Scientist: What makes this site awkward for a binder? The target is a bacterial transcription activator effector binding domain-containing protein from Pseudomonadota, possibly one domain of a longer chain.

Colleague: It mixes grease with charge. The target's helices present F31, W34, M38 and M39, which want to be covered by something nonpolar, but R35 and R43 sit among them, and R138 lies on a nearby loop. A binder has to bury the first group without stranding or repelling the second.

Scientist: Here are the sequences, the binder being a nanobody. Residues are numbered straight along each chain, not by an antibody scheme.

Target: MTKNIVGSSTELQVTTEHMNVSDSSNNRKIFNLWRHFMMNNYRKLLPYCVDENIIALEEPITRNHIRKWAAIEIASNAEYSTQTDCLEKLTINGEYFGFIHTGTALQFNQVYQQAIDYLRNNNIKIDENRPRLEIMHRDYLPDNPLSKEEFWIPIIM

Starting nanobody: QVQLQESGGGLVQPGGSLRLSCAASGRIPNINSTSWFRQAPGKEREFVATAFWSFGMMFYADSVQGRFTVSRDNAKNTVYLQMNSLKPEDTAVYYCAIDLARRGKPPPDYWGQGTQVTVSS

Backbone model:
Amino acid sequence: MTKNIVGSSTELQVTTEHMNVSDSSNNRKIFNLWRHFMMNNYRKLLPYCVDENIIALEEPITRNHIRKWAAIEIASNAEYSTQTDCLEKLTINGEYFGFIHTGTALQFNQVYQQAIDYLRNNNIKIDENRPRLEIMHRDYLPDNPLSKEEFWIPIIM
Amino acid sequence: QVQLQESGGGLVQPGGSLRLSCAASGRIPNINSTSWFRQAPGKEREFVATAFWSFGMMFYADSVQGRFTVSRDNAKNTVYLQMNSLKPEDTAVYYCAIDLARRGKPPPDYWGQGTQVTVSS
């Protein structure tokens, strides 16, 4: 897989001893990330994008820190400058295993765990050093049981 | 030539509710988002809420978060603003606006004529 990503990101701190406080702060950061990206950047990126899909990324930083992205895939030949809009570029490379979730957002965590278990049961190693991707198509609706999203897990061949 | 028209405004007591509608006079293809703005006398127009036509995403100004809900009826091609727990400071002319899925930033591509909301004892 090779994808050229443009988006904005925020770092989240993960701790098991203070989950409720960290979860509330992290949820607020994620909400503000998507609000800012969708309100200020999404529309003007559309001329440069491969498609109209939005991409959520979870990038590992350290054991206790992750980086969340709100992003879109741009065409490899697109001439877009990120300096004016406080956006960042990221290139995604390497082997991924792709899954499709059909259902509501509430069902997603269970489906995601089933995907992890499938990889383990088939001796497919997950690459903990590369980003995980969720791709939401334009017709995605979190409350619709017929809604589809892709999720991609980096693997070690 | 397509025009937007808001409806559902009026006079309401504090704590009351109103539901505004935004309707187009014709078909508007390839909509990115529909937004609500408001303008009180002597003040600048301010953002209230946005509904994206994709991804099920809605966003609100801090002053209305938790009290206002934007929704869409795909069958009627209509966007609504449900306003609950209304306060005197919500008194304004309310406008809907449409952004098309194309390049660029503000201003929106289409604007409504406005509907008056008055919250008063």

Colleague: In the starting model, F52, F55, M57 and F59 of CDR2, with F47 from the framework, cover the greasy helices. S54 hydrogen-bonds to R138, while D99 and D109 of CDR3 form salt bridges with R43. Bear in mind that the structures and the changes in binding we discuss are all computed; none has been measured.

Scientist: Start in CDR2. Comment on whether F55M favours or disfavours binding to the target.

Colleague: It disfavours binding, by a large predicted margin, so F55 stays. F55 packs among the target's M38, Y42, I54, M136, H137 and R138, and its backbone pairs with that of Y140. With methionine, the model no longer places the residue reliably. A likely reason is the loss of a broad aromatic face.

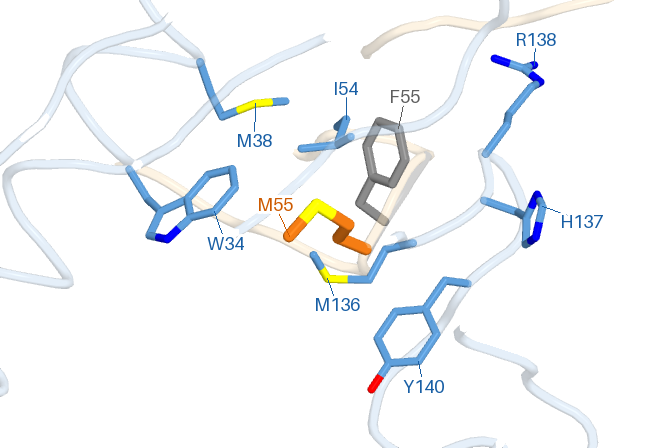
Close-up of F55M, with the old side chain in gray, the new one in orange and target residues including M38, I54, R138 and Y140 in blue. Only one of the repeated predictions is pictured each time, with dashes for its possible hydrogen bonds; the description keeps to bonds found in a majority of the models.

Scientist: Now CDR1. Assess whether N32L damages binding to the target.

Colleague: It doesn't; predicted binding improves, and N32L joins the working design. N32 makes only slight contact with the target's Y42 and R43, whereas L32 packs against both. K105 gives up its packing on K44 of the target, a contact between like charges anyway. The gain probably comes from putting a nonpolar side chain against Y42.

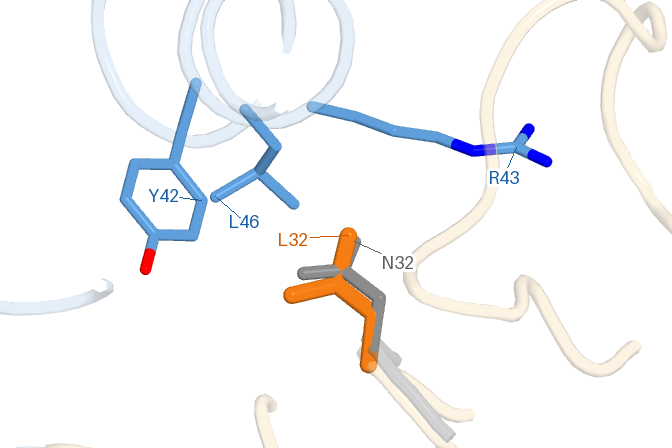
Close-up of N32L beside the target's Y42, R43 and L46.

Scientist: Back to CDR2, at its edge. Explain whether the T50R variant gains or loses affinity for the target compared with the working design.

Colleague: Neither; predicted affinity is about the same, and T50 is kept. R50 packs on the target's M39, which T50 only grazes. Meanwhile F52 loses its own packing on M39, and S54 loses a hydrogen bond to R138. The gains and losses may simply offset each other.

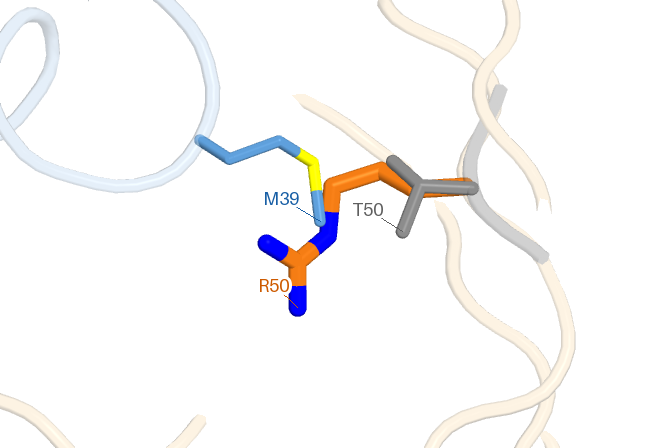
Close-up of T50R beside the target's M39.

Scientist: Would F52E make the binder better?

Colleague: Probably not; it looks far worse, so F52 stays. The phenylalanine packs on the target's M38 and M39. The glutamate that replaces it has no dependable placement in the model. Presumably a charged side chain is a poor partner for two methionines.

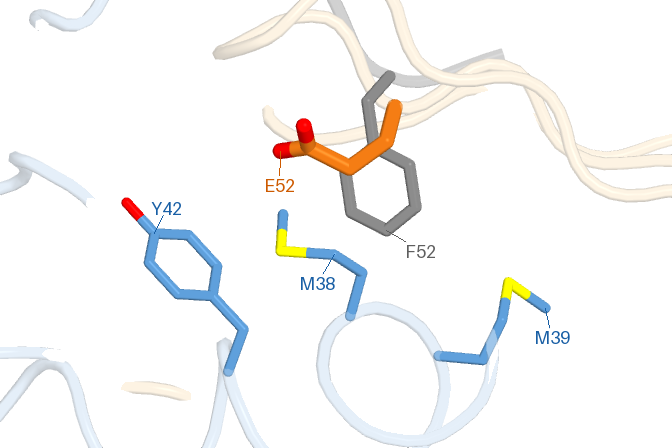
Close-up of F52E, with the variant laid onto the earlier design's pose, near the target's M38, M39 and Y42.

Scientist: Does F59W undermine what the working design already does well against the target?

Colleague: Yes, the prediction is that it undermines it, and F59 is retained. F59 packs on the target's F31, W34, R35, M38 and M39. W59 keeps all of those except M38. The larger ring system may fit less well here, though one lost contact is thin evidence.

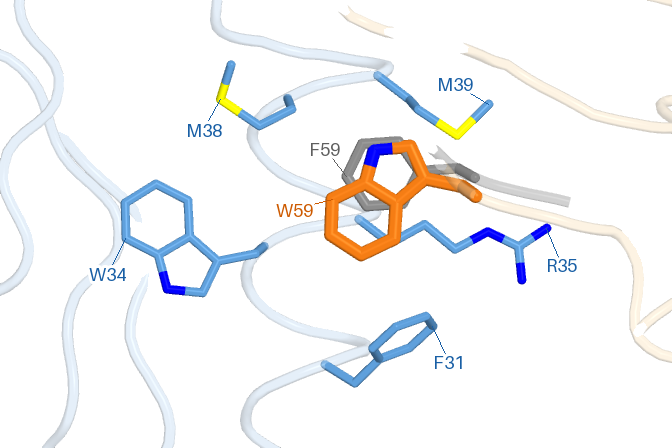
Close-up of F59W among the target's F31, W34, R35, M38 and M39.

Scientist: On to CDR3. If you can, please tell me: with the R103I variant, does the binder become less sticky toward the target?

Colleague: Yes, less sticky, by prediction, so R103 remains. R103 packs on the target's P47. I103 leaves P47, packs on R43 instead and gains a backbone hydrogen bond to it. On paper that is no obvious loss, so the contacts don't explain the result.

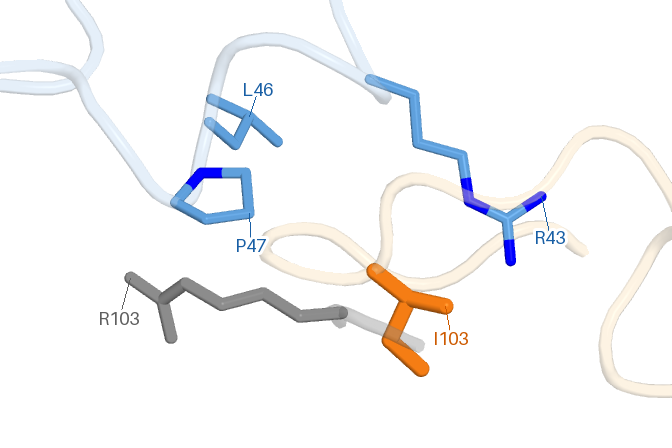
Close-up of R103I near the target's R43, L46 and P47.

Scientist: Comment on whether S54V, in CDR2, favours or disfavours binding to the target.

Colleague: It does neither; predicted binding is about level, and S54 is kept. The serine hydrogen-bonds to both the side chain and the backbone of the target's R138 and packs against it. Valine keeps only the packing. In this model, then, the serine's hydrogen bonds seem to add little beyond what a small side chain supplies by contact.

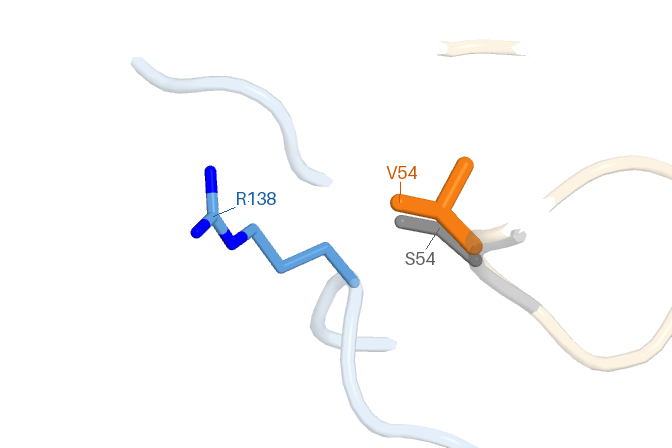
Close-up of S54V beside the target's R138.

Scientist: Assess whether F59S damages binding to the target.

Colleague: It does; predicted binding suffers badly, and F59 stays. The aromatic ring covers F31, W34, R35, M38 and M39 of the target. The serine can't be placed with any confidence. It is small and polar, so it probably leaves that greasy surface uncovered.

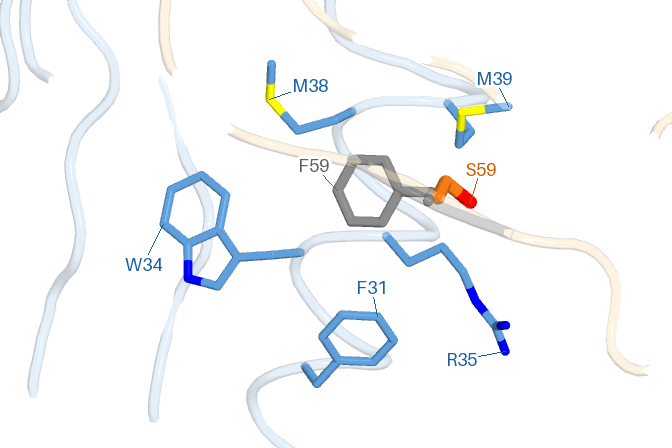
Close-up of F59S, with the variant laid onto the earlier design's pose, near the target's F31, W34, R35, M38 and M39.

Scientist: Back in CDR3, explain whether the P107R variant gains or loses affinity for the target compared with the working design.

Colleague: Neither; predicted affinity is conserved, and P107 is kept. Both the proline and the arginine only skim the target's R43. Adding a positive charge near another might sound costly, but the contact is probably too slight for it to matter.

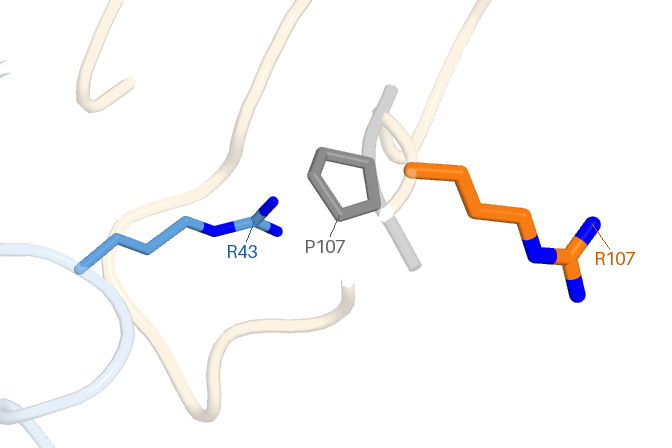
Close-up of P107R near the target's R43.

Scientist: Would F52L make the binder better? It is at least nonpolar, unlike the glutamate.

Colleague: Probably not; it looks far worse, and F52 remains. L52 still packs on the target's M38 but loses M39. That lost contact can't be the whole story, because F52 also loses M39 in the T50R variant, which holds level. Taken with F52E, the result suggests that this position needs the phenylalanine's aromatic bulk, not just a greasy side chain.

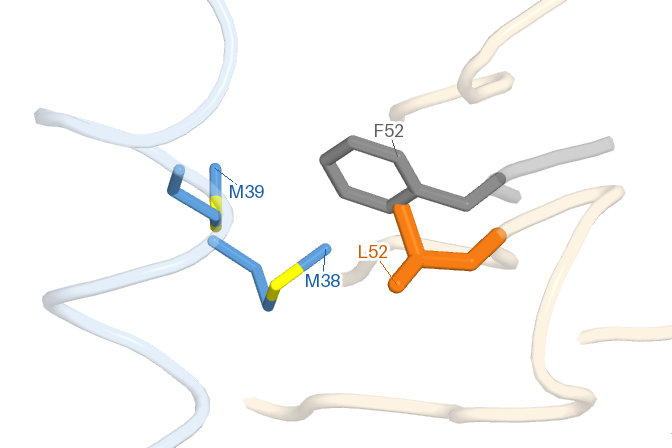
Close-up of F52L beside the target's M38 and M39.

Scientist: Does P106M, in CDR3, undermine what the working design already does well against the target?

Colleague: No, it is predicted to keep pace, without improving anything, so P106 is kept. Either residue has only marginal contact with the target's R43. F52 drops its packing on M39 here too, again at no visible cost. This position probably lies too far out to have much influence.

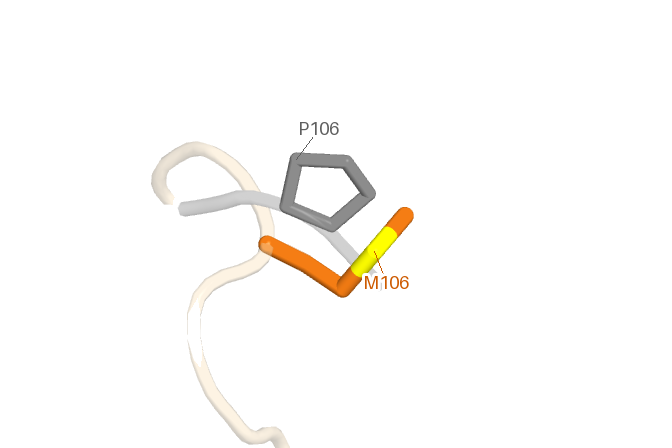
Close-up of P106M, where no target residue is close enough to be drawn.

Scientist: If you can, please tell me: with the R102K variant, does the binder become less sticky toward the target?

Colleague: No, about equally sticky, by prediction; R102 stays. The backbone of R102 hydrogen-bonds to the target's R43, while K102 merely brushes against that residue. The substitution keeps the positive charge, which may be why so little changes.

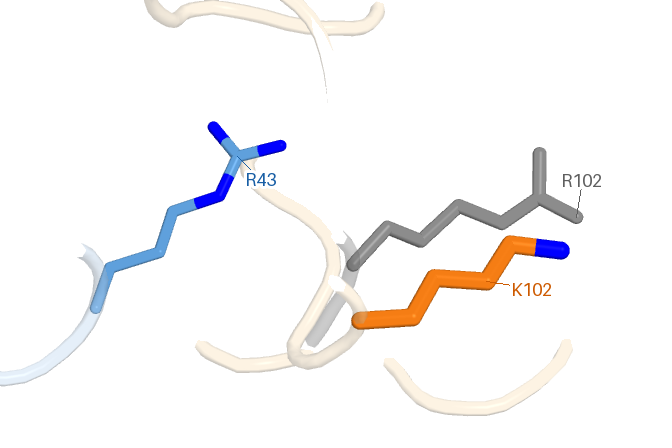
Close-up of R102K beside the target's R43.

Scientist: Comment on whether L100F favours or disfavours binding to the target.

Colleague: It disfavours binding, the model predicts, so L100 is retained. The backbone of L100 hydrogen-bonds to the target's R43, and F100 has no lasting contact with the target at all. The bulkier ring may disturb this part of CDR3. Losing a backbone bond to R43 isn't enough to explain it, since R102K loses one and holds level.

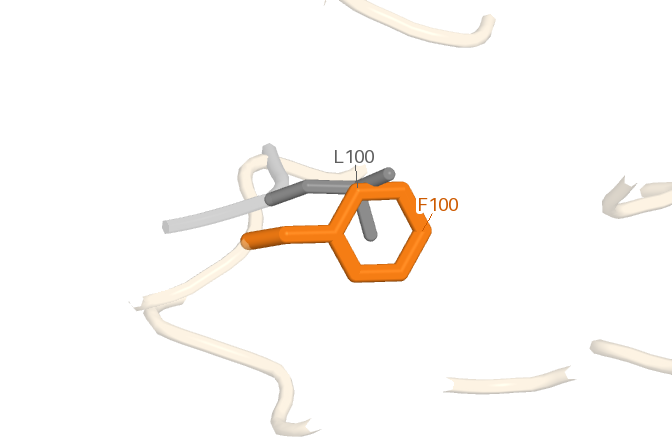
Close-up of L100F, where no target residue is close enough to be drawn.

Scientist: Next to F55 there is a glycine. Assess whether G56K damages binding to the target.

Colleague: It doesn't; predicted binding is stable, and G56 is kept. The glycine lightly touches the target's Y140, L141 and P142. K56 packs on P142 and D143 and forms a salt bridge with D143, while the neighbouring F55 loses its packing on H137. The new charge pair may be paid for by that loss, or may be worth little in itself.

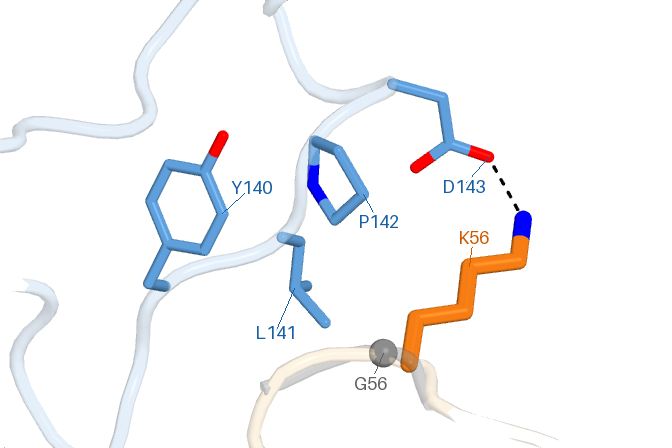
Close-up of G56K near the target's Y140, L141, P142 and D143.

Scientist: Explain whether the F55W variant gains or loses affinity for the target compared with the working design.

Colleague: It gains predicted affinity, and F55W is carried forward alongside N32L. W55 keeps the packing on the target's M38, Y42, I54, M136 and R138, and the backbone pairing with Y140. It gives up packing on H137 but adds packing on Y140, and its side chain hydrogen-bonds to the backbone of M136 and H137. Tryptophan probably works because it offers both a large aromatic surface and a polar group, which neither phenylalanine nor methionine does.

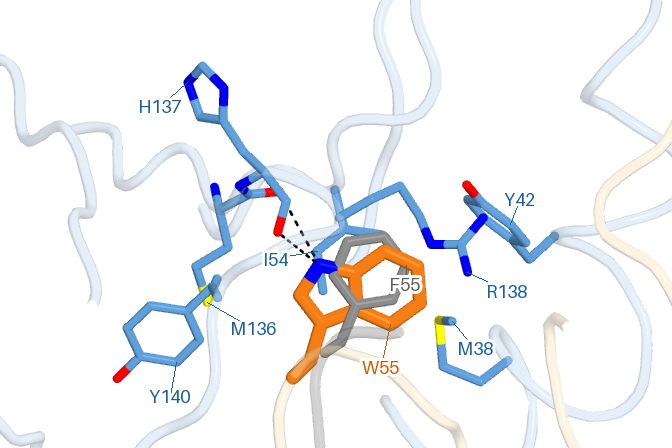
Close-up of F55W among target residues including M38, Y42, I54, M136, H137 and Y140.

Scientist: Would F59Y make the binder better?

Colleague: Probably, yes; it is predicted to bind better, and it joins the working design. The contacts don't show why. Y59 still packs on the target's F31, R35 and M39, but loses W34 and M38, and no new hydrogen bond appears. What can be said is that tyrosine keeps a single aromatic ring, which serine lacks, without tryptophan's extra size.

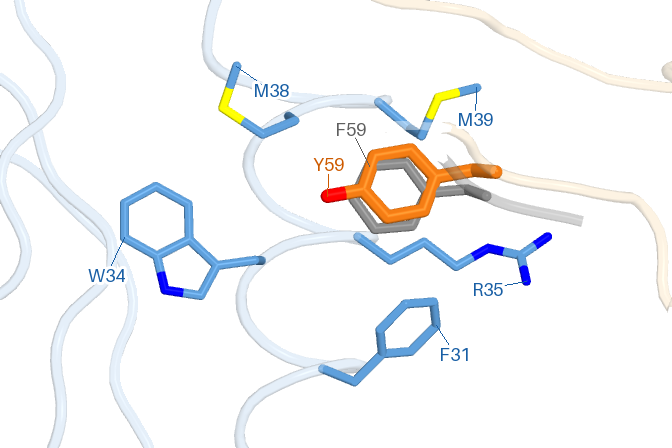
Close-up of F59Y among the target's F31, W34, R35, M38 and M39.

Scientist: Does S54R undermine what the working design already does well against the target?

Colleague: Yes, it undermines it severely, by prediction, so S54 remains. R54 gains a salt bridge with the target's E52 and still packs on R138, but now holds a like charge close to it. The serine's hydrogen bonds to R138 go, as does the backbone one from I31. Because S54V gives up the serine's bonds without harm, the added bulk and positive charge are the likelier culprits.

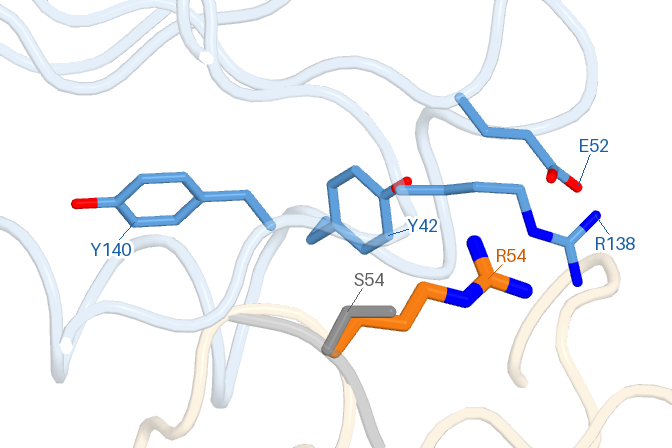
Close-up of S54R near the target's Y42, E52, R138 and Y140.

Scientist: If you can, please tell me: with the G56E variant, does the binder become less sticky toward the target?

Colleague: Yes, far less sticky, the model predicts, and G56 stays. The glycine's light touches on L141 and P142 disappear, and E56 finds no stable partner. The whole pose shifts: W55 loses both its packing on Y140 and its backbone pairing there, and L100 loses its backbone bond to R43. A negative charge is probably unwelcome near the target's D143, the residue that K56 pairs with.

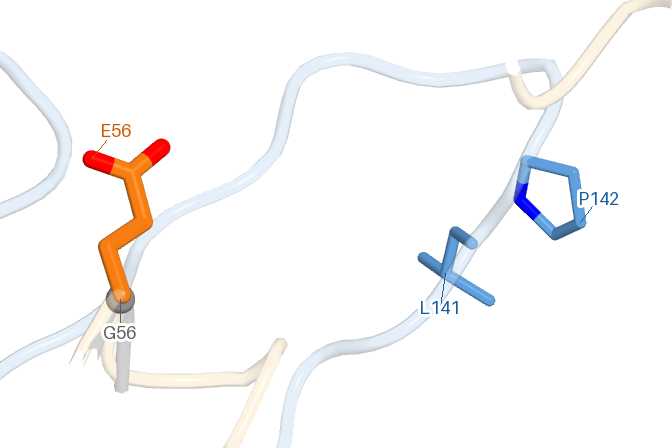
Close-up of G56E near the target's L141 and P142.

Scientist: So which design comes out on top?

Colleague: The one carrying N32L, F55W and F59Y. It is predicted to bind far better than the start, and its modelled interface is confident.

Final nanobody: QVQLQESGGGLVQPGGSLRLSCAASGRIPNILSTSWFRQAPGKEREFVATAFWSWGMMYYADSVQGRFTVSRDNAKNTVYLQMNSLKPEDTAVYYCAIDLARRGKPPPDYWGQGTQVTVSS

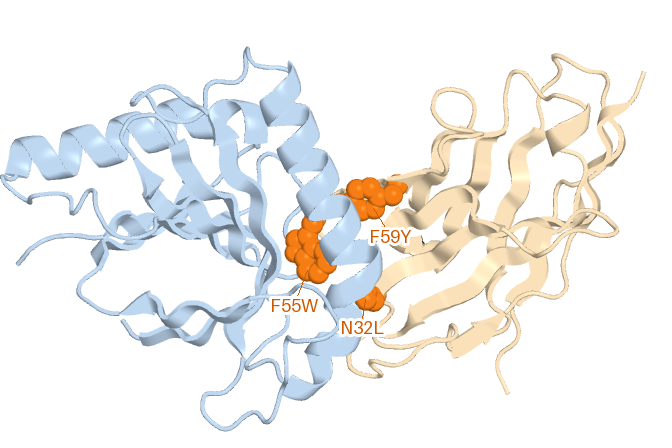
The whole final complex, with the target in pale blue, the binder in pale orange and the side chains that differ from the start as orange spheres.

Scientist: What does this target want from a binder, then?

Colleague: The predictions favor an aromatic CDR2 above all. Position 55 does best with tryptophan, which combines surface with hydrogen bonding; methionine fails there. Position 52 should stay phenylalanine, as leucine and glutamate both cost a great deal. Position 59 wants one aromatic ring, tyrosine ahead of phenylalanine, with tryptophan worse and serine much worse, though the reason for tyrosine's edge is unclear. In CDR1, a nonpolar leucine at 32 suits the target's Y42 better than asparagine does.

Around the target's R138 and D143, keep side chains modest and mind the charge. Position 54 accepts serine or valine but not arginine. Position 56 accepts glycine or lysine but not glutamate.

In CDR3, keep L100 and R103, where the one replacement tried at each looks worse. Positions 102, 106 and 107 tolerate the changes tried, so little is likely to be gained there. D99 and D109 pair with the target's R43, which makes sense as charge chemistry, but neither has been varied, so their importance remains an assumption.